Side-chain substitutions in a nanobody against a bacterial ABC transporter

Target sequence, which may be a single domain of the transporter: MDYQLVLQFRGDSLADYDAMVALEDELRLELGDTAHVDGHDVGSGETNIFIITADPVRTFRQSKVVLERERCLGAVTAAYRRVDGEDYFAIWPGGSAKGFKIA

Starting nanobody sequence: EVQLVESGGGTVQPGGSLRLSCEVSGTTFRIIAMGWDRQAPGKQRELVATIDLFDDTTYADSVKGRFAISRDKDKNTVYLEMNNLKPEDTAVYYCDVFLVNVSTDESEDSWGQGTQVTVSS

The predicted pose of the binder on its target:
Amino acid sequence: MDYQLVLQFRGDSLADYDAMVALEDELRLELGDTAHVDGHDVGSGETNIFIITADPVRTFRQSKVVLERERCLGAVTAAYRRVDGEDYFAIWPGGSAKGFKIA
Amino acid sequence: EVQLVESGGGTVQPGGSLRLSCEVSGTTFRIIAMGWDRQAPGKQRELVATIDLFDDTTYADSVKGRFAISRDKDKNTVYLEMNNLKPEDTAVYYCDVFLVNVSTDESEDSWGQGTQVTVSS
């Protein structure tokens, strides 16, 4: 069963497009074969990085290492959904699943 | 303030079975996912099995078909049924959880102290 994990950054929390691409590359290195960094979406005051994974909580815990190292964890909201579903479950910084949306 | 207590480890012969349990206790929390990792002497800690909010499970390839993870939501307990045990399964098994503290709405990781499983003839 595959899930979409979303790492959502406020629009002013990543410096520019190059910083986002560098972060994606660091995530790909850390996650290796365990998850697939599927792309990103920029707009409406936010940036979203999408990761396809069979274990979204473990994938987030691995990603957290990168986010802490790059000093951007404080700007991240993380949530996941089944790839064939519509309901997001927020997992970071807290569990307010019903409040998470992609703009 | 959250405590994890693993039990059910021990020594068995190859082909034997064990059932591990991990009870999560403490103040108010909501469990998002639970799982088991293991660490053999001189090796890196590795994933064994996980179970999430939807009761969807994942397993390491080395244990598929032999191990089964399950949980009891009423008791906040996760189990690992281990069948057809092999010497390679010898390790300290750690329970882990990812949870939300309901009072602070903050997510956190928590790990147990581990329980020894030894498979030898």
């Amino acid at each position: 069963m595959d899930y979409q994990l979303v790492l959502q950054f406020r629009g002013d929390s990543l410096a520019d497009y190059d910083a986002m691409v560098a972060l994606e590359d660091e995530l790909r290195l850390e996650l290796g074969d365990t998850a697939h960094v599927d792309g990103h979406d920029v707009g409406s005051g936010e940036t979203n990085i999408f990761i396809i994974t069979a274990d979204p909580v473990r994938t987030f815990r691995q990603s957290k290492v990168v986010l802490e190292r790059e000093r951007c964890l404080g700007a991240v909201t993380a949530a996941y959904r089944r790839v064939d579903g519509e309901d997001y479950f927020a997992i970071w910084p807290g569990g307010s699943a019903k409040g998470f949306k992609i703009a | 303030e959250v405590q994890l207590v693993e039990s059910g480890g021990g020594t068995v012969q190859p082909g034997g079975s064990l059932r591990l349990s991990c009870e999560v206790s403490g103040t108010t929390f909501r469990i998002i996912a639970m799982g088991w990792d293991r660490q053999a002497p001189g090796k890196q800690r590795e994933l064994v099995a996980t179970i999430d909010l939807f009761d969807d499970t994942t397993y390491a390839d080395s244990v598929k078909g032999r191990f089964a993870i399950s949980r009891d939501k009423d008791k906040n307990t996760v189990y690992l049924e281990m069948n057809n045990l092999k010497p390679e399964d010898t390790a300290v098994y750690y329970c882990d959880v990812f949870l939300v503290n309901v009072s602070t709405d903050e997510s956190e990781d928590s790990w147990g102290q581990g329980t020894q499983v030894t498979v030898s003839s």

The site on the target includes a helical stretch bearing Val57, Arg58, Arg61 and Lys64, strands bearing Tyr3, Tyr80, Arg82, Phe89, Ile91 and Trp92, and a loop from Pro93 to Ser96. Numbering is sequential along each chain and follows no antibody scheme. All structures and binding effects are computed estimates, and only experiment could confirm them.

Every substitution is in the nanobody. Each variant is built on and compared with the reference, the best design up to that point.

When S107I is modeled, the complex is destabilized. Ser107 in CDR3 lies against the target's Trp92 and hydrogen-bonds to the backbone at Ile91 and Pro93. The variant has no reliable pose, perhaps because isoleucine lacks a hydroxyl and crowds this close approach. Ser107 stays.

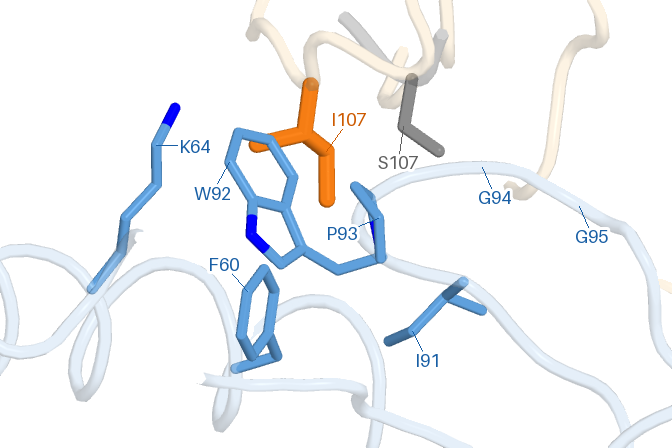
S107I laid onto the reference pose near target Ile91, Trp92 and Pro93, with the old side chain gray, the new one orange and target residues blue. The close-ups each come from a single predicted structure, whose polar contacts are dashed; a bond that most other predictions lack is treated as absent in the text.

In this binder, F54L is predicted to reduce binding. Phe54 in CDR2 rests against the target's Tyr3, Tyr80, Arg82 and Phe89. Leucine yields no dependable pose, and its short, forked side chain may fit this largely aromatic patch poorly. The reference is unchanged.

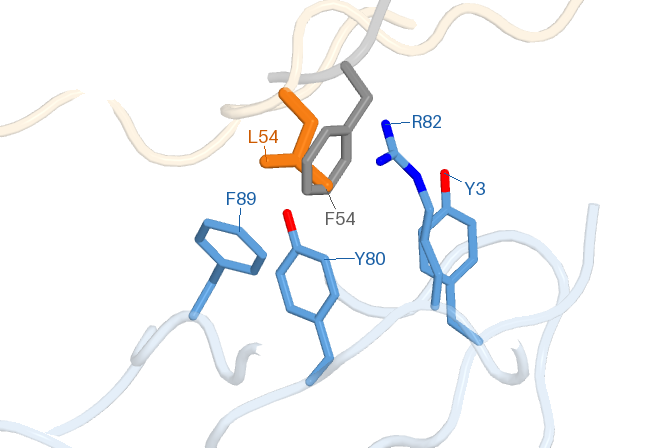
F54L with target Tyr3, Tyr80, Arg82 and Phe89.

The D52L variant is predicted to engage the target more strongly than the reference. Asp52 in CDR2 hydrogen-bonds to the target's Tyr3, whereas leucine nestles against Tyr3, Pro56 and Val57. These nonpolar surfaces probably suit a hydrocarbon better than a carboxylate, which is costly to strip of water. Although the binder's Phe54 loses touch with Tyr3, D52L is carried forward.

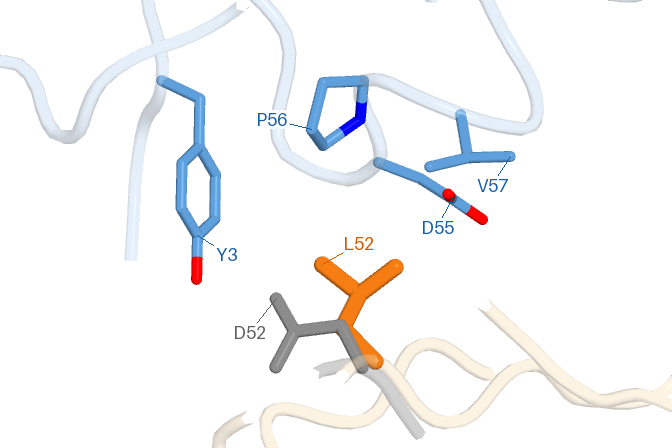
D52L with target Tyr3, Pro56 and Val57.

What L52D+F98I+D105G does to predicted binding is weaken it greatly. It undoes the Leu52 packing and alters CDR3, where Phe98 covers the target's Val57, Phe60, Arg61 and Ile91, and Asp105 hydrogen-bonds to target Gly95 and Ser96. No trustworthy pose emerges, and the three effects cannot be separated. None is kept.

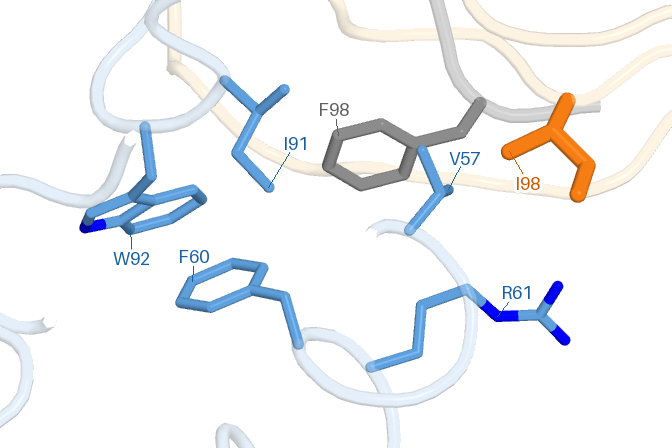
F98I with target Val57, Phe60, Arg61 and Ile91.

The likely effect of F98S+V100N is that binding gets much weaker. Two nonpolar CDR3 residues turn polar together: Phe98, with its broad contact, and Val100, which lies on the target's Gly95. The model cannot place this variant with confidence, and either change could be responsible. The reference stands.

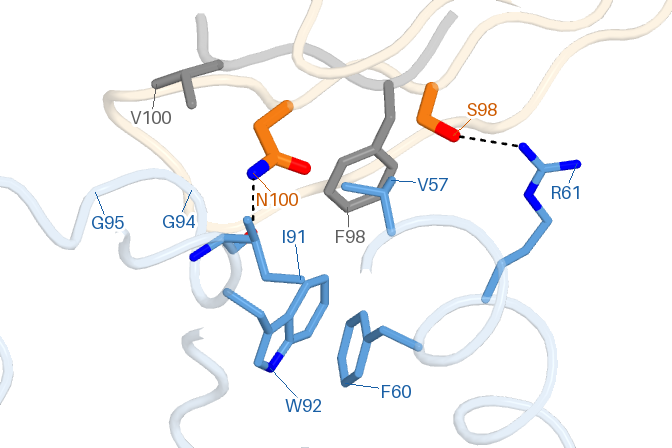
F98S+V100N with target Val57, Arg61, Gly94 and Gly95.

D105M sharply lowers predicted affinity. Asp105 hydrogen-bonds to the target's Ser96 and the backbone of Gly95, and methionine is a poor substitute in such bonds. No convincing pose remains, suggesting that this exposed target loop needs a polar partner. Asp105 is retained.

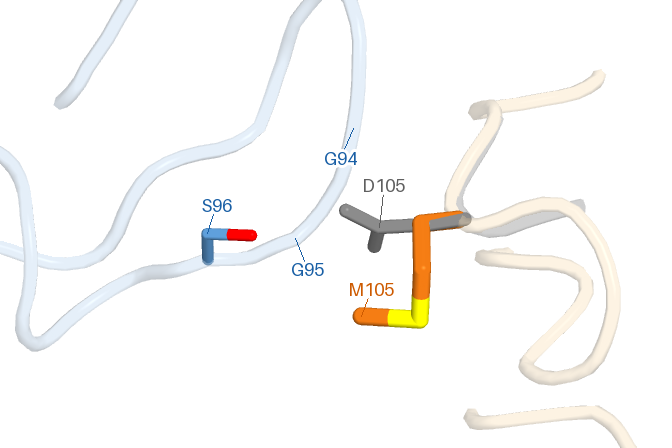
D105M laid onto the reference pose beside target Gly94, Gly95 and Ser96.

When L53E+T58N+F98S is modeled, the complex is stabilized. Ser98 trades the ring's packing for a hydrogen bond to the target's Arg61. In CDR2, Leu53 only grazes target Tyr80 and Glu53 makes no lasting contact, while Asn58 brushes the Asp55 that Thr58 rested on. The binder's Leu52 also reaches Tyr80.

No single substitution can take the credit, but Ser98 is evidently tolerable here, which casts suspicion on V100N in the earlier pair. This variant becomes the reference.

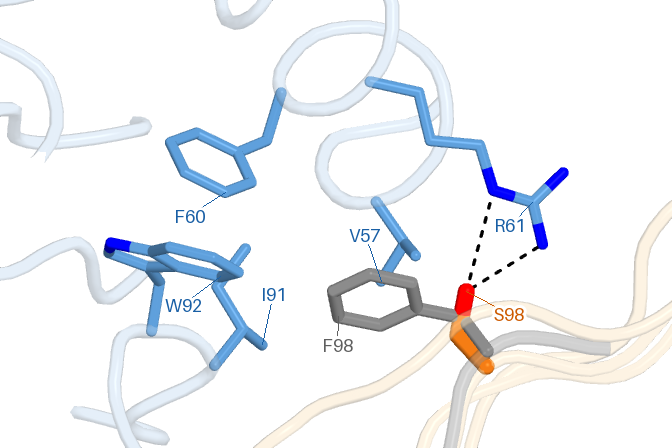
F98S with target Val57, Phe60, Arg61 and Ile91.

In this binder, D109R is predicted to reduce binding severely. Asp109 in CDR3 forms salt bridges with the target's Arg61 and Lys64. Arginine forfeits both and sets a positive charge beside Arg61, so repulsion is a likely cause. The binder's Ser107 also loses its hydrogen bond to Ile91, and new contacts with the target loop do not compensate. Asp109 stays.

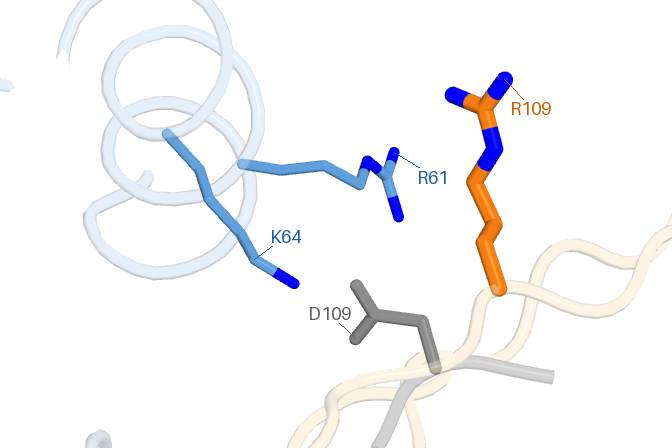
D109R with target Arg61 and Lys64.

The S98T+E106R variant is expected to engage the target more strongly than the reference. Thr98 keeps the hydrogen bond to the target's Arg61, and its extra methyl group allows packing on Val57. Position 106 in CDR3 merely skims the target loop, whether as glutamate or arginine. The added packing might help, but the pair does not isolate it. Both substitutions are carried forward.

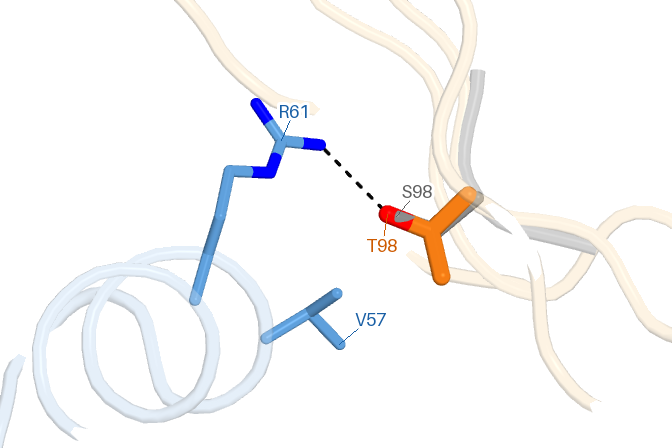
S98T with target Val57 and Arg61.

What F54M does to predicted binding is strengthen it. In the current reference, Phe54 packs only against the target's Phe89. Methionine reaches both Tyr80 and Phe89, and the binder's Glu53 now meets Phe89 too. A flexible, unbranched chain may settle between these rings more readily than phenylalanine or leucine, although leucine was tried in a different background. Met54 joins the reference.

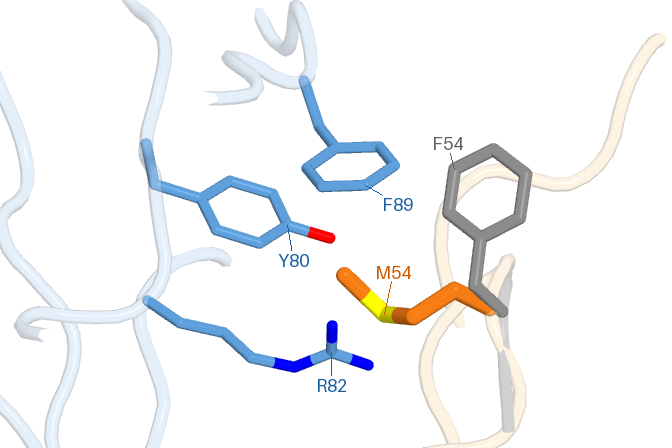
F54M with target Tyr80, Arg82 and Phe89.

The likely effect of M54H+T98F+E108L is that binding gets weaker. His54 keeps both aromatic contacts and adds a hydrogen bond to the target's Tyr80, but the binder's Glu53 leaves Phe89. Phe98 packs on target Val57, Phe60 and Arg61 without threonine's hydrogen bond. Position 108 in CDR3 has no stable contact in either form. The lost bond may matter, but the cause is unresolved, and the variant is dropped.

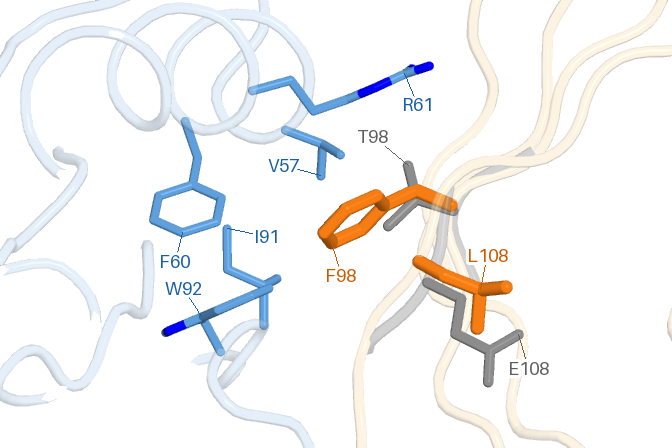
T98F+E108L with target Val57, Phe60 and Arg61.

T98K greatly weakens predicted affinity. Lysine packs against the target's Val57 and Ile91 but gives up the hydrogen bond to Arg61. The binder's Asp109 also loses its packing on Arg61 and its salt bridge to Lys64. A long, positive side chain probably disturbs the charge pairing along this basic helix. Thr98 stays.

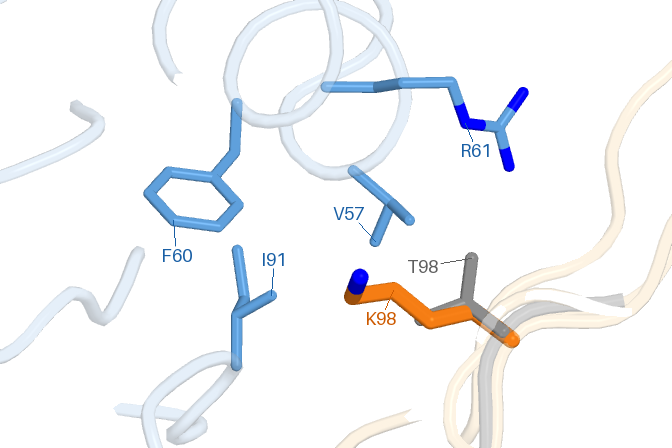
T98K with target Val57, Arg61 and Ile91.

When R30K+D56N is modeled, the complex is strongly destabilized, with no credible pose. Arg30 in CDR1 has only a glancing contact with the target's Gly95. Asp56 in CDR2 packs and hydrogen-bonds with target Tyr3 and forms a salt bridge with Arg82. Neutralizing it is the more plausible cause, though this is not tested alone. Neither substitution is kept.

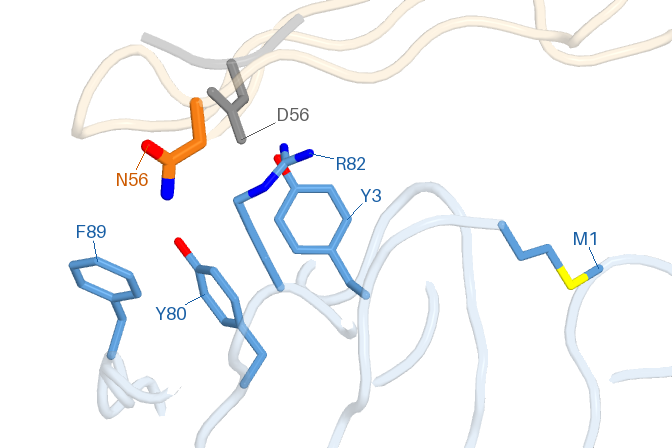
D56N with target Tyr3 and Arg82.

In this binder, L52V+D96G+D109L is predicted to reduce binding drastically. Valine shortens the side chain lying against the target's Tyr3, Pro56 and Tyr80. The other changes remove two CDR3 carboxylates: Asp96, paired with target Arg58 and Arg61, and Asp109, paired with Arg61 and Lys64. The pose becomes unreliable, plausibly through lost charge pairing, although valine may contribute. The reference holds.

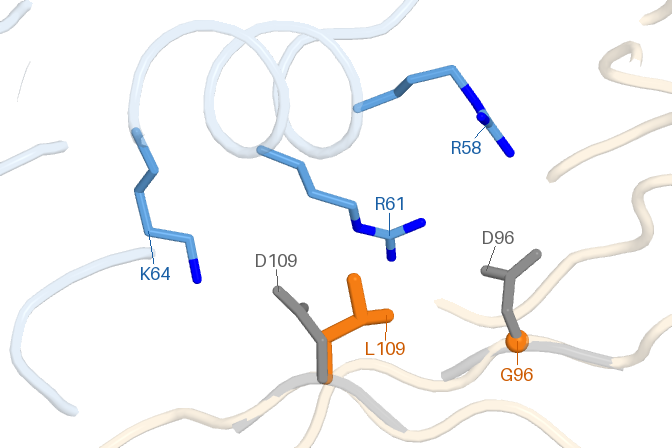
D96G+D109L laid onto the reference pose near target Arg58, Arg61 and Lys64.

The D56N+T98P variant is predicted to engage the target far less strongly than the reference. Asn56 preserves the contacts with the target's Tyr3 but loses the Arg82 salt bridge. Pro98 packs on target Val57 and Arg61 without a hydrogen bond. The binder's Ser107 also loses its bonds to Ile91 and Pro93, hinting that proline reshapes CDR3. Either substitution could be costly, and both are discarded.

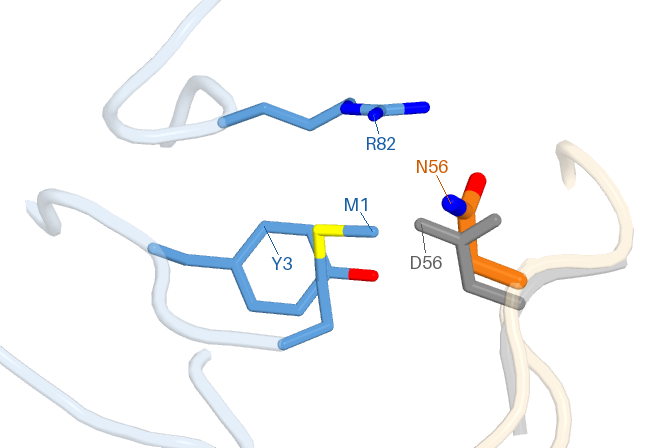
D56N with target Met1, Tyr3 and Arg82.

What T98I does to predicted binding is weaken it. Isoleucine is branched like threonine and still contacts the target's Val57, but it can only pack against Arg61, having no hydroxyl to offer. The binder's Asp109 also loses its packing on Arg61. This single change suggests that the hydrogen bond is worth more than added nonpolar bulk. Thr98 is retained.

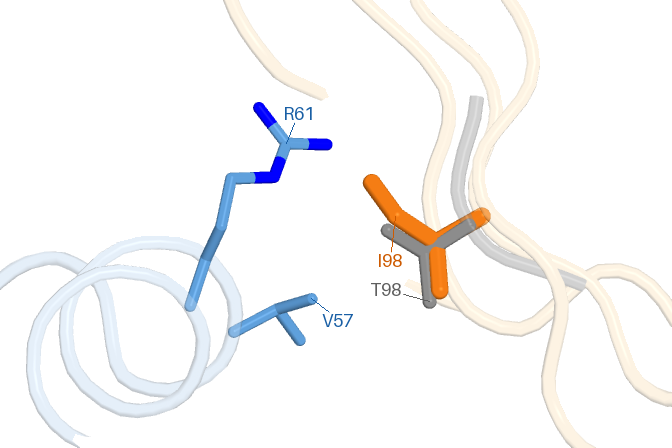
T98I with target Val57 and Arg61.

The likely effect of T98S is that binding gets neither stronger nor weaker. Serine keeps the hydrogen bond to the target's Arg61, while packing on Val57 is lost, as is the contact of the binder's Trp111 with Arg61. The hydroxyl thus seems to matter more than the methyl. E106R may therefore have contributed to the earlier gain, though its contacts do not show how. The reference keeps Thr98.

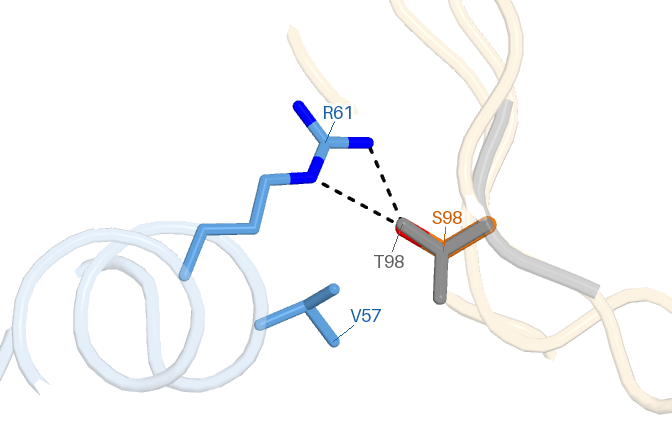
T98S with target Val57 and Arg61.

The best design overall carries D52L+L53E+F54M+T58N+F98T+E106R. It is predicted to bind far better than the starting nanobody, and its interface is modeled with confidence.

Final sequence: EVQLVESGGGTVQPGGSLRLSCEVSGTTFRIIAMGWDRQAPGKQRELVATILEMDDTNYADSVKGRFAISRDKDKNTVYLEMNNLKPEDTAVYYCDVTLVNVSTDRSEDSWGQGTQVTVSS

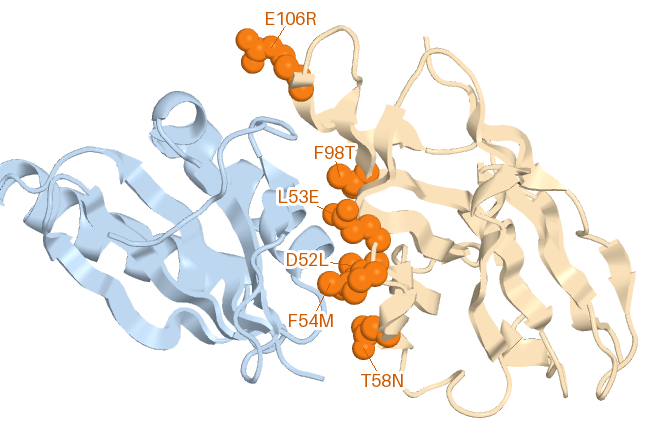
The whole final complex, with the target pale blue, the binder pale orange and side chains that differ from the start as orange spheres.

The predictions favor a binder that meets the target's basic residues with carboxylates: Asp96 and Asp109 toward Arg58, Arg61 and Lys64, and Asp56 toward Arg82. The evidence is most direct for Asp109, since the others were changed only in combinations. Framework Asp37 also pairs with Arg58 but was never varied. At binder position 98, a small hydroxyl side chain, threonine or serine, is favored beside Arg61.

The target's aromatic patch is best matched by nonpolar side chains of suitable shape, Leu52 against Tyr3, Pro56 and Tyr80, and Met54 against Tyr80 and Phe89. The target backbone from Ile91 to Gly95 favors small polar partners, Ser107 and Asp105. The predictions argue against positive charge at binder positions 98 and 109, leucine at 54, and larger nonpolar replacements for the hydrogen-bonding residues at 98, 105 and 107.